RimI is an acetyltransferase that modifies ribosomal protein S18, and the target here is a version from Actinomycetes. The site of interest is a patch of helices and loops, with small hydrophobic side chains set among charged ones.

Target sequence: MDSLGRPDTFTIRRAASVAEVAAAEYLFDGPVRAEWAERFLTAGGHHLFLAYDDGEPTPVGFVSGVETTHPDKGTEMLLYELAVAEPYRRRGLGRALVRRLDALARERGCYGMWVLIDTGNDVALATYRSAGGKDDGSCSVVTWDFT

Starting design, a helical minibinder of 78 residues: VSEEEARSFRENREAYLQEAIALYVRAHARLRAGGASPEEMRRLYAAFDRLYAVIRSGEDPAEVFRLRAEFIREFLER

The predicted pose of the binder on its target:
Amino acid sequence: MDSLGRPDTFTIRRAASVAEVAAAEYLFDGPVRAEWAERFLTAGGHHLFLAYDDGEPTPVGFVSGVETTHPDKGTEMLLYELAVAEPYRRRGLGRALVRRLDALARERGCYGMWVLIDTGNDVALATYRSAGGKDDGSCSVVTWDFT
Amino acid sequence: VSEEEARSFRENREAYLQEAIALYVRAHARLRAGGASPEEMRRLYAAFDRLYAVIRSGEDPAEVFRLRAEFIREFLER
Repeated sequence: MDSLGRPDTFTIRRAASVAEVAAAEYLFDGPVRAEWAERFLTAGGHHLFLAYDDGEPTPVGFVSGVETTHPDKGTEMLLYELAVAEPYRRRGLGRALVRRLDALARERGCYGMWVLIDTGNDVALATYRSAGGKDDGSCSVVTWDFT
Repeated sequence: VSEEEARSFRENREAYLQEAIALYVRAHARLRAGGASPEEMRRLYAAFDRLYAVIRSGEDPAEVFRLRAEFIREFLER
């Protein structure tokens, strides 16, 4: 239940249990795996925030992030994934989720936060800009596939 | 619990953890579609947390199978 009880008010809380992670499975690209969920929750520096609509028992959006620390630069936050269930889109929830992770990054002393988005994804870019992000251009992605 | 069940659990604990998640996800979707109250959702959470913890500990196969059967009956067979 959100703290204010106002209609259309979202409550955003950090996930701390496998039950909370699994409740969001339908928002992920694939099924939750026990080993990976446990590693995510216990490794330190991995964060999942879940959004709830007033009275809704199931999370309706999420943002995830991971801290990376460099011995000569300090710590930064990578915003890894942002999702909002279709009925809840265009109601400011994406921005609110990004702002929650921004707040955590600042609290933890990160020197910055960044996210990768597909070229041409104007909807995602608009969301990140509305939450204070700056478009810093494009880069190449080089991958190794071990599967 | 039968000796066969206890052996299956000991040899395949990770699979039982994964099954518990799948059962919970299915139950959660059912209760959501049915308009479950916050109290009903808390009960589901508590039942899953207990089942998952007992599976993860690995110490009591009989309790695993008892709690698993109770979970299925209460949340998936109605």

The target's helices contribute Val18, Ala19, Ala22, Ala23, Glu25, Tyr26, Ala34, Glu35 and Glu38 to the site, while its loops add Val32, Arg33, Gly55, Pro57 and Thr58. The binder faces them with its first two helices, and each variant is built on the best design so far and compared with it. All structures are computed, and every statement about binding is a prediction drawn from a modelled interface, with nothing measured.

## Positions 32, 41 and 45

Q: What happens with R32L/M41Q/Y45N, spread over the first two helices?

A: The variant is predicted to weaken binding. The binder's Tyr45 rests against target Ala19 and Glu20, and the much smaller Asn45 finds no lasting contact. Gln41 keeps methionine's contact with target Pro57, and Leu32 settles against target Thr58, which arginine only grazed. Losing the aromatic ring is one possible cost, though the three changes cannot be separated. The starting design stays.

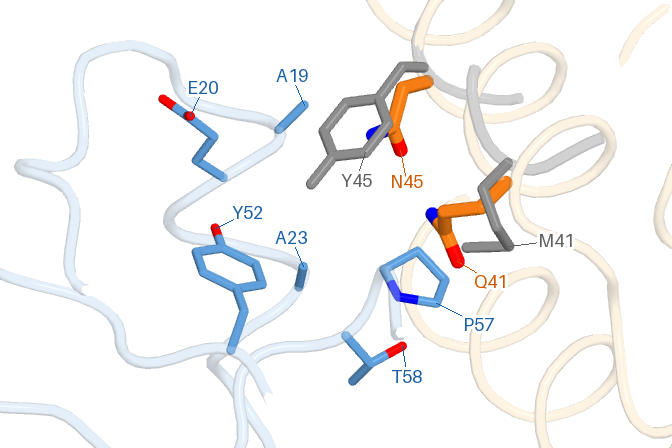
Y45N and M41Q near target Ala19, Glu20 and Pro57, with old side chains in gray, new ones in orange and target residues in blue. In every panel, a dashed line is a polar contact in that particular model; a bond that most other predictions lack is treated as absent in the text.

## Isoleucine at 32

Q: What does R32I do on its own?

A: It is expected to enhance affinity. In the first helix, the binder's Arg32 only brushes target Glu56 and Thr58, whereas Ile32 lies against Pro57, whose nonpolar ring is a natural partner for it.

The rest of the interface shifts too. Binder Leu17 gains contact with target Ala34, while binder Val25 leaves target Glu25. Hydrogen bonds from binder Gln18 to target Arg33 and from binder His28 to target Thr58 also disappear. The new nonpolar contacts may outweigh those losses in this setting. R32I is carried forward.

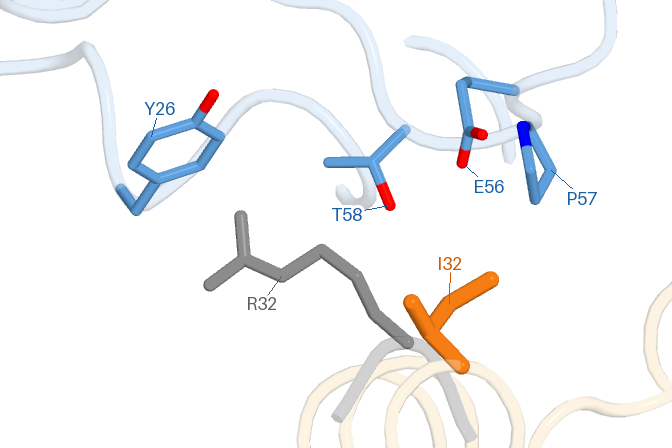
R32I beside target Tyr26, Glu56, Pro57 and Thr58.

## Positions 21, 25 and 56

Q: How does I21A/V25G/R56F fare?

A: The modelled interaction gets much weaker, and the binder has no reliable placement on the target. Beforehand, its Ile21 covers target Val18 and Ala34, its Val25 meets Ala22, and its Arg56 forms a salt bridge with Glu38. The changes trim away nonpolar surface, put flexible glycine in a helix and remove a complementary charge. Any of these could matter, and none is kept.

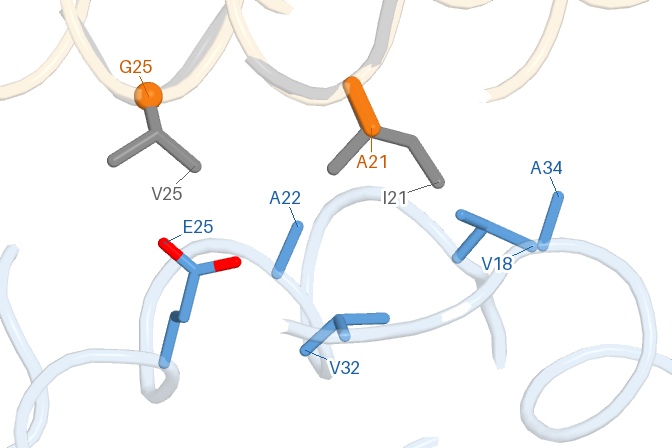
I21A and V25G laid onto the earlier design's pose, near target Val18, Ala22 and Ala34.

## Positions 28, 34 and 52

Q: What is the effect of H28V/G34R/Y52W?

A: A large drop in affinity is predicted. In the second helix, the binder's Trp52 reproduces tyrosine's contacts with target Val18, Ala34 and Glu38, including the hydrogen bond to Glu38. Binder position 34 has no stable contact before or after. Val28 only skims target Thr58, where histidine leaned on both Ala23 and Thr58.

Elsewhere, binder Leu17 loses target Ala34, but binder Val25 regains Glu25 and Tyr45 hydrogen-bonds to the Pro57 backbone. These mixed shifts do not explain so large a drop. The variant is set aside.

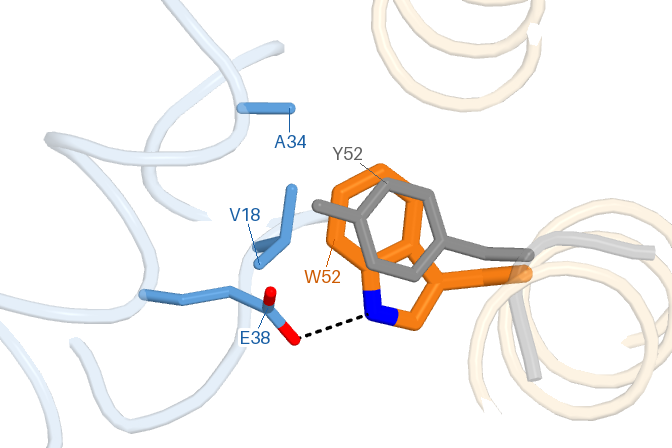
Y52W among target Val18, Ala34 and Glu38.

## Positions 28, 32 and 56

Q: And H28V/I32R/R56K?

A: This combination is predicted to strengthen binding. The binder's restored Arg32 gives up isoleucine's contact with target Pro57, lies against Tyr26 and Thr58, and hydrogen-bonds to Thr58. Val28 touches target Ala23 and Thr58 more lightly than histidine did, and Lys56 preserves the salt bridge to Glu38. Binder Val25, Met41 and Tyr45 pick up target Glu25, Thr58 and Ala19 respectively, while Leu17 loses Ala34.

Arginine did little at this position in the starting design, so perhaps a smaller neighbour at 28 lets it settle in. The credit belongs to the set, and all three changes go forward.

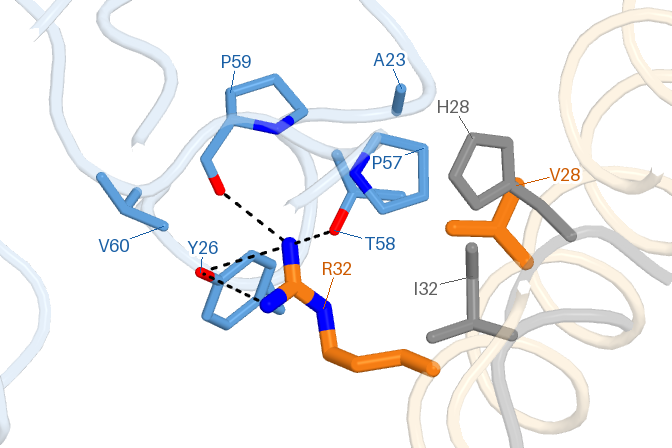
I32R and H28V near target Ala23, Tyr26, Pro57 and Thr58.

## Positions 21 and 24

Q: What comes of I21V/Y24F, both in the first helix?

A: Predicted affinity is essentially unchanged. The binder's shorter Val21 still meets target Val32 and Ala34 but no longer reaches Val18. Phe24 lacks tyrosine's hydrogen bond to the target Ala19 backbone, yet it covers Ala23 as well as Ala19 and Ala22. Binder Tyr45 moves from Ala19 toward Ala23 and Pro57, and Met41 lets go of Thr58. Gains and losses may cancel, or both changes may be mild. The best design so far stays.

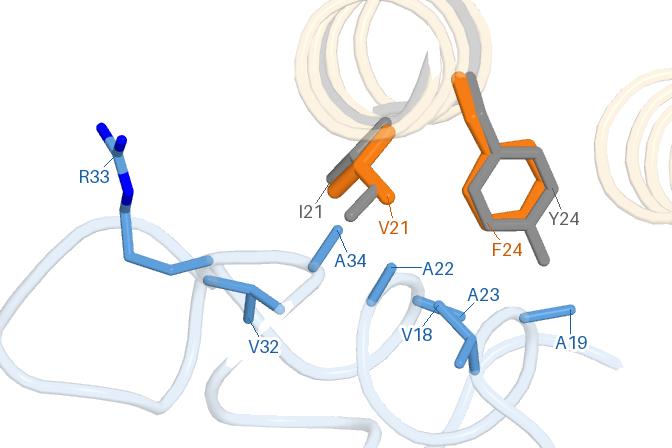
I21V and Y24F facing target Val18, Ala19, Ala22, Ala23, Val32 and Ala34.

## Positions 17, 21 and 32

Q: How does the binder respond to L17M/I21S/R32K?

A: Binding is predicted to weaken sharply, with no trustworthy pose from which to read new contacts. The binder's Leu17 had only grazed target Ala34, but Ile21 sat among Val18, Val32 and Ala34, and Arg32 engaged Tyr26 and Thr58. Small, polar serine looks ill suited to the greasy cluster around position 21. That fits the earlier variant with alanine there, although both carried other changes. Nothing is kept.

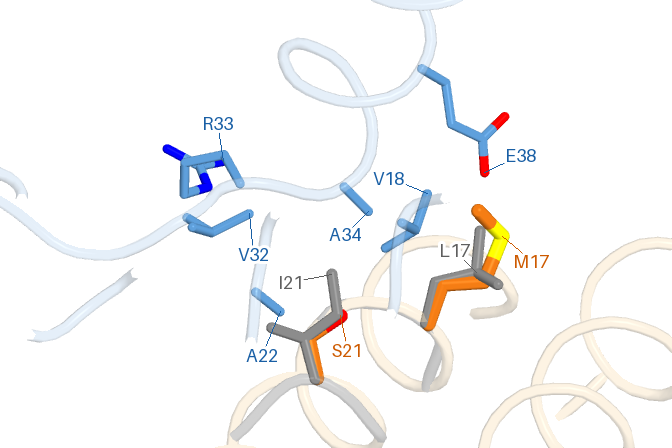
I21S and L17M laid onto the earlier design's pose, near target Val18, Val32 and Ala34.

## Positions 24 and 45

Q: What about Y24F/Y45E?

A: The modelled interaction gets stronger. The binder's Phe24 again trades a hydrogen bond to the target Ala19 backbone for a spread across Ala19, Ala22 and Ala23, a surface of methyl groups that suits a nonpolar ring. Glu45 gives up tyrosine's hydrogen bond to target Ser17 and only brushes Ala19.

Position 45 evidently need not be aromatic in this setting, though its contacts offer no reason for a gain. Y24F was also part of a neutral pair, so neither change can claim the result alone. Both are carried forward.

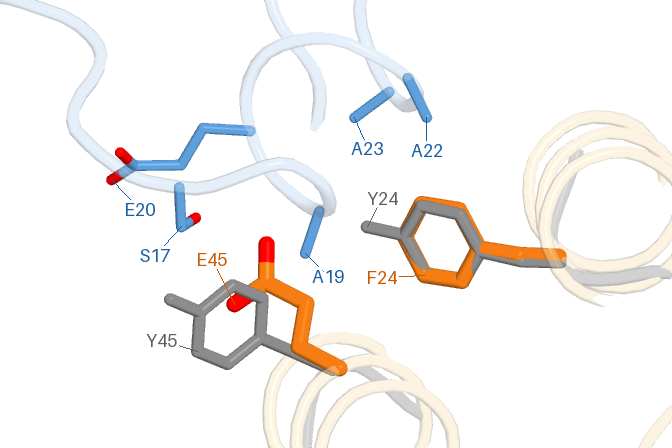
Y24F and Y45E near target Ser17, Ala19, Ala22 and Ala23.

## Threonine at 24 and 38

Q: Where does F24T/P38T lead?

A: It is expected to reduce affinity. The binder's Thr24 only grazes target Ala22, leaving most of the alanine patch uncovered. Position 38, in the second helix, is marginal either way: proline skims target Gly55 and Pro57, and threonine skims Pro57. Binder Glu45 moves closer to Ala19. The missing ring is the likelier cause, and the variant is dropped.

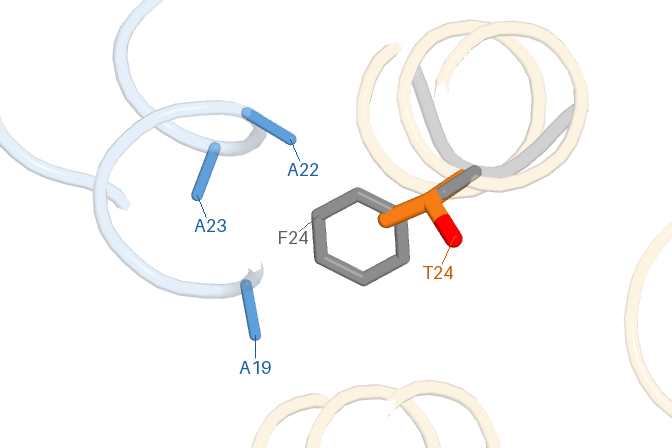
F24T opposite target Ala19, Ala22 and Ala23.

## Leucine at 18

Q: What does Q18L do?

A: The predicted loss of affinity is large. From the first helix, the binder's Gln18 hydrogen-bonds to the backbone of target Val32 and Ala34 while resting on Arg33. Leucine keeps the Arg33 contact, but its side chain cannot form hydrogen bonds, and binder Val25 also loses target Ala22. The glutamine amide probably pins this stretch of backbone and helps position the helix. Gln18 stays.

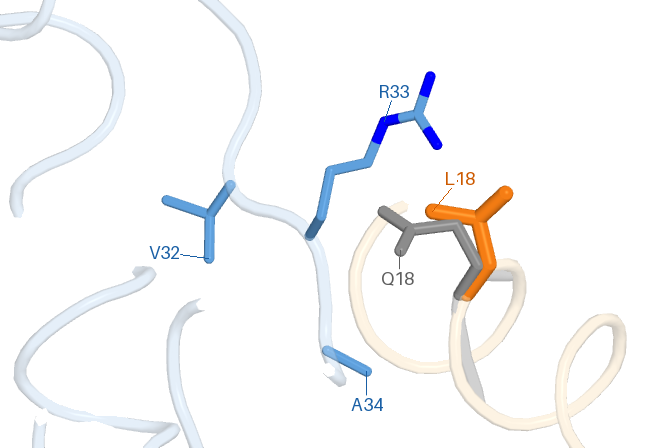
Q18L beside target Val32, Arg33 and Ala34.

## Positions 37 and 52

Q: How does S37Y/Y52I compare?

A: Much weaker binding is predicted. The binder's Tyr52 lies against target Val18 and Glu38 and hydrogen-bonds to Glu38, whereas Ile52 holds no lasting contact. Loop position 37 just brushes target Pro57 as either residue, and binder Arg32 gains Thr58. Isoleucine lacks both tyrosine's reach and its hydroxyl, which makes position 52 the likelier source of the loss. Neither change is kept.

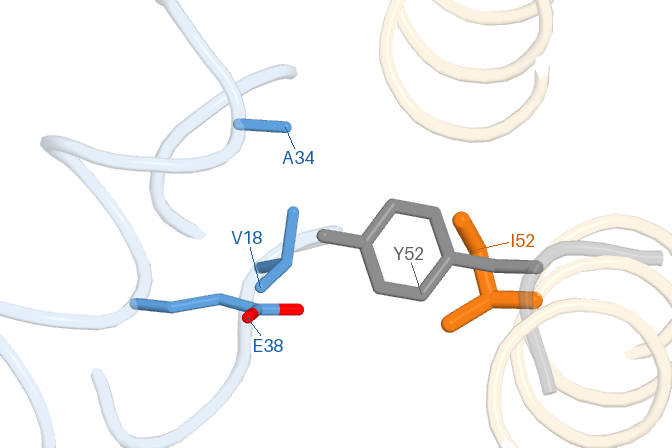
Y52I near target Val18, Ala34 and Glu38.

## Arginine at 72

Q: What happens with I72R, in the third helix?

A: The modelled interaction stays about the same. Neither isoleucine nor arginine makes a persistent contact with the target from this binder position, which probably explains the indifference. Ile72 is retained.

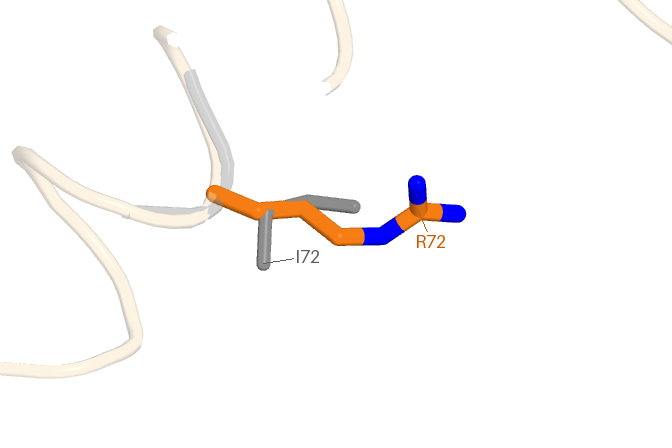
I72R, with no target residue close enough to be drawn.

## Positions 18 and 25

Q: What is the result of Q18R/V25A?

A: Affinity is expected to fall steeply. The binder's Arg18 still touches target Arg33, but it loses glutamine's backbone hydrogen bonds and brings like charges together. Ala25 only skims target Glu25, where valine pressed against both Ala22 and Glu25. Binder Arg32 gains Thr58. The result echoes Q18L, though the smaller residue at 25 may contribute, and the variant is discarded.

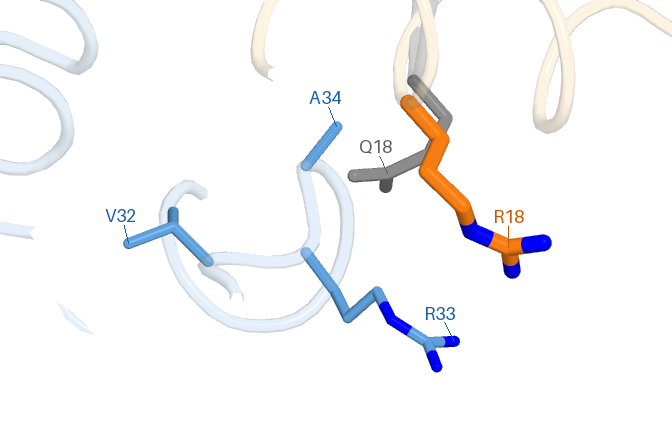
Q18R next to target Val32, Arg33 and Ala34.

## Lysine at 14

Q: What does the charge reversal E14K do?

A: It is predicted to weaken binding greatly. The binder's Glu14, in the first helix, sits close to target Glu35, so a positive charge might seem a better match. Yet Lys14 makes only glancing contact with Glu35 and forms no salt bridge. The contacts do not explain the loss. Glu14 stays.

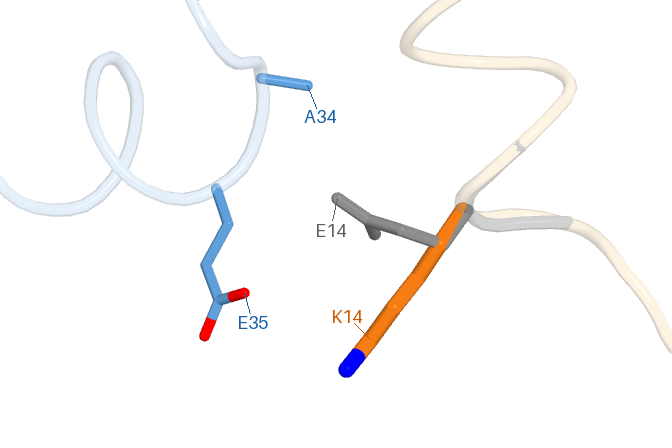
E14K near target Ala34 and Glu35.

## Position 32 in a new setting

Q: What does R32I do in the current design?

A: This time the modelled interaction gets far weaker. The binder's Arg32 now lies against target Tyr26, an aromatic partner well suited to arginine. Ile32 exchanges this for Thr58, without the Pro57 contact it made earlier.

The same change helped the starting design in the predictions, so its value depends on the surrounding sequence. Position 28 may be involved, since the H28V/G34R/Y52W variant also paired Val28 with Ile32 and fared poorly. Arg32 is kept.

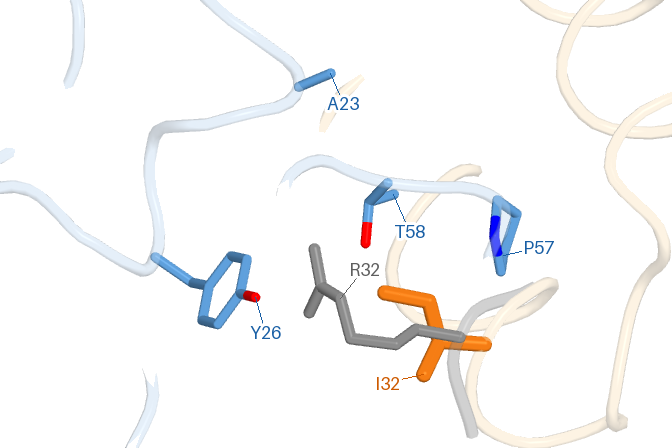
R32I among target Ala23, Tyr26, Pro57 and Thr58.

## Serine at 25

Q: How does V25S turn out?

A: Reduced affinity is expected. The binder's Ser25 hydrogen-bonds to target Glu25 but gives up valine's snug fit against Ala22 and Glu25. Binder Gln18 adds a hydrogen bond to target Arg33, and Arg32 and Pro38 gain Thr58 and Gly55 respectively. These additions apparently do not repay the lost nonpolar contact, so Val25 remains.

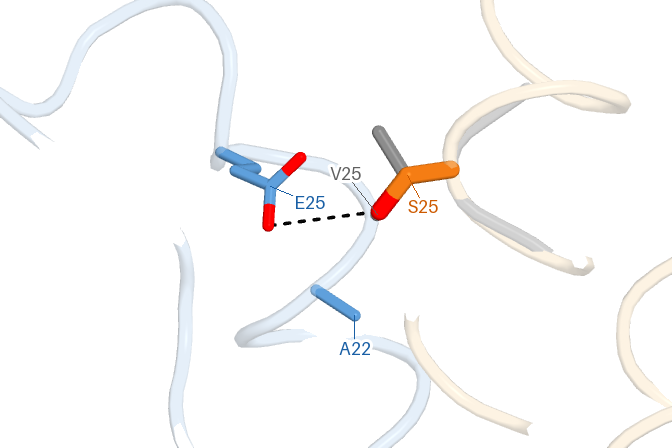
V25S beside target Ala22 and Glu25.

## What the target wants

The best design overall comes from the Y24F/Y45E variant and differs from the start by Y24F/H28V/Y45E/R56K. Its modelled interface is confident, and it is predicted to bind far more strongly than the starting design.

Final design: VSEEEARSFRENREAYLQEAIALFVRAVARLRAGGASPEEMRRLEAAFDRLYAVIKSGEDPAEVFRLRAEFIREFLER

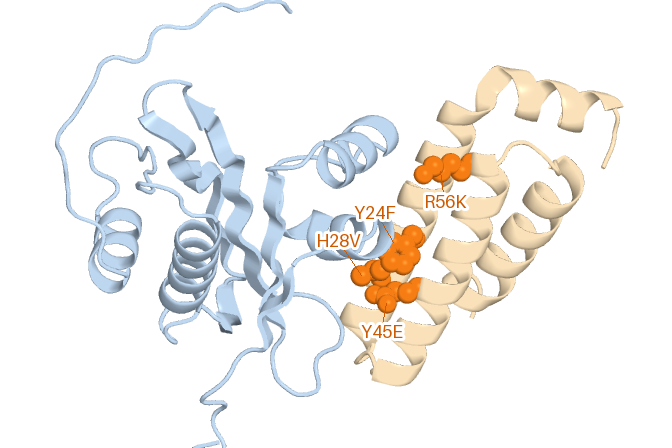
The whole final complex, with the target in pale blue, the binder in pale orange and side chains that differ from the start as orange spheres.

On the binder's first helix, the predictions favor Gln18 for hydrogen bonds to the backbone of target Val32 and Ala34, followed by a nonpolar stripe. That means isoleucine or perhaps valine at 21, an aromatic ring at 24 over target Ala19, Ala22 and Ala23, and valine at 25. With Val28 alongside, they prefer Arg32 against target Tyr26.

On the second helix, they favor Tyr52 against target Val18 and Glu38, with a positive residue at 56 to pair with Glu38. Binder Met41 covers target Pro57 and Thr58, and Phe48 covers Val18 and Ala19, though Met41 was never changed alone and Phe48 was never changed at all.

The predictions argue against replacing the amide at 18, putting small or polar residues at 21, 24 or 25, or trading Tyr52 for an aliphatic side chain. They also disfavor lysine at 14, however inviting the charge swap looks beside target Glu35.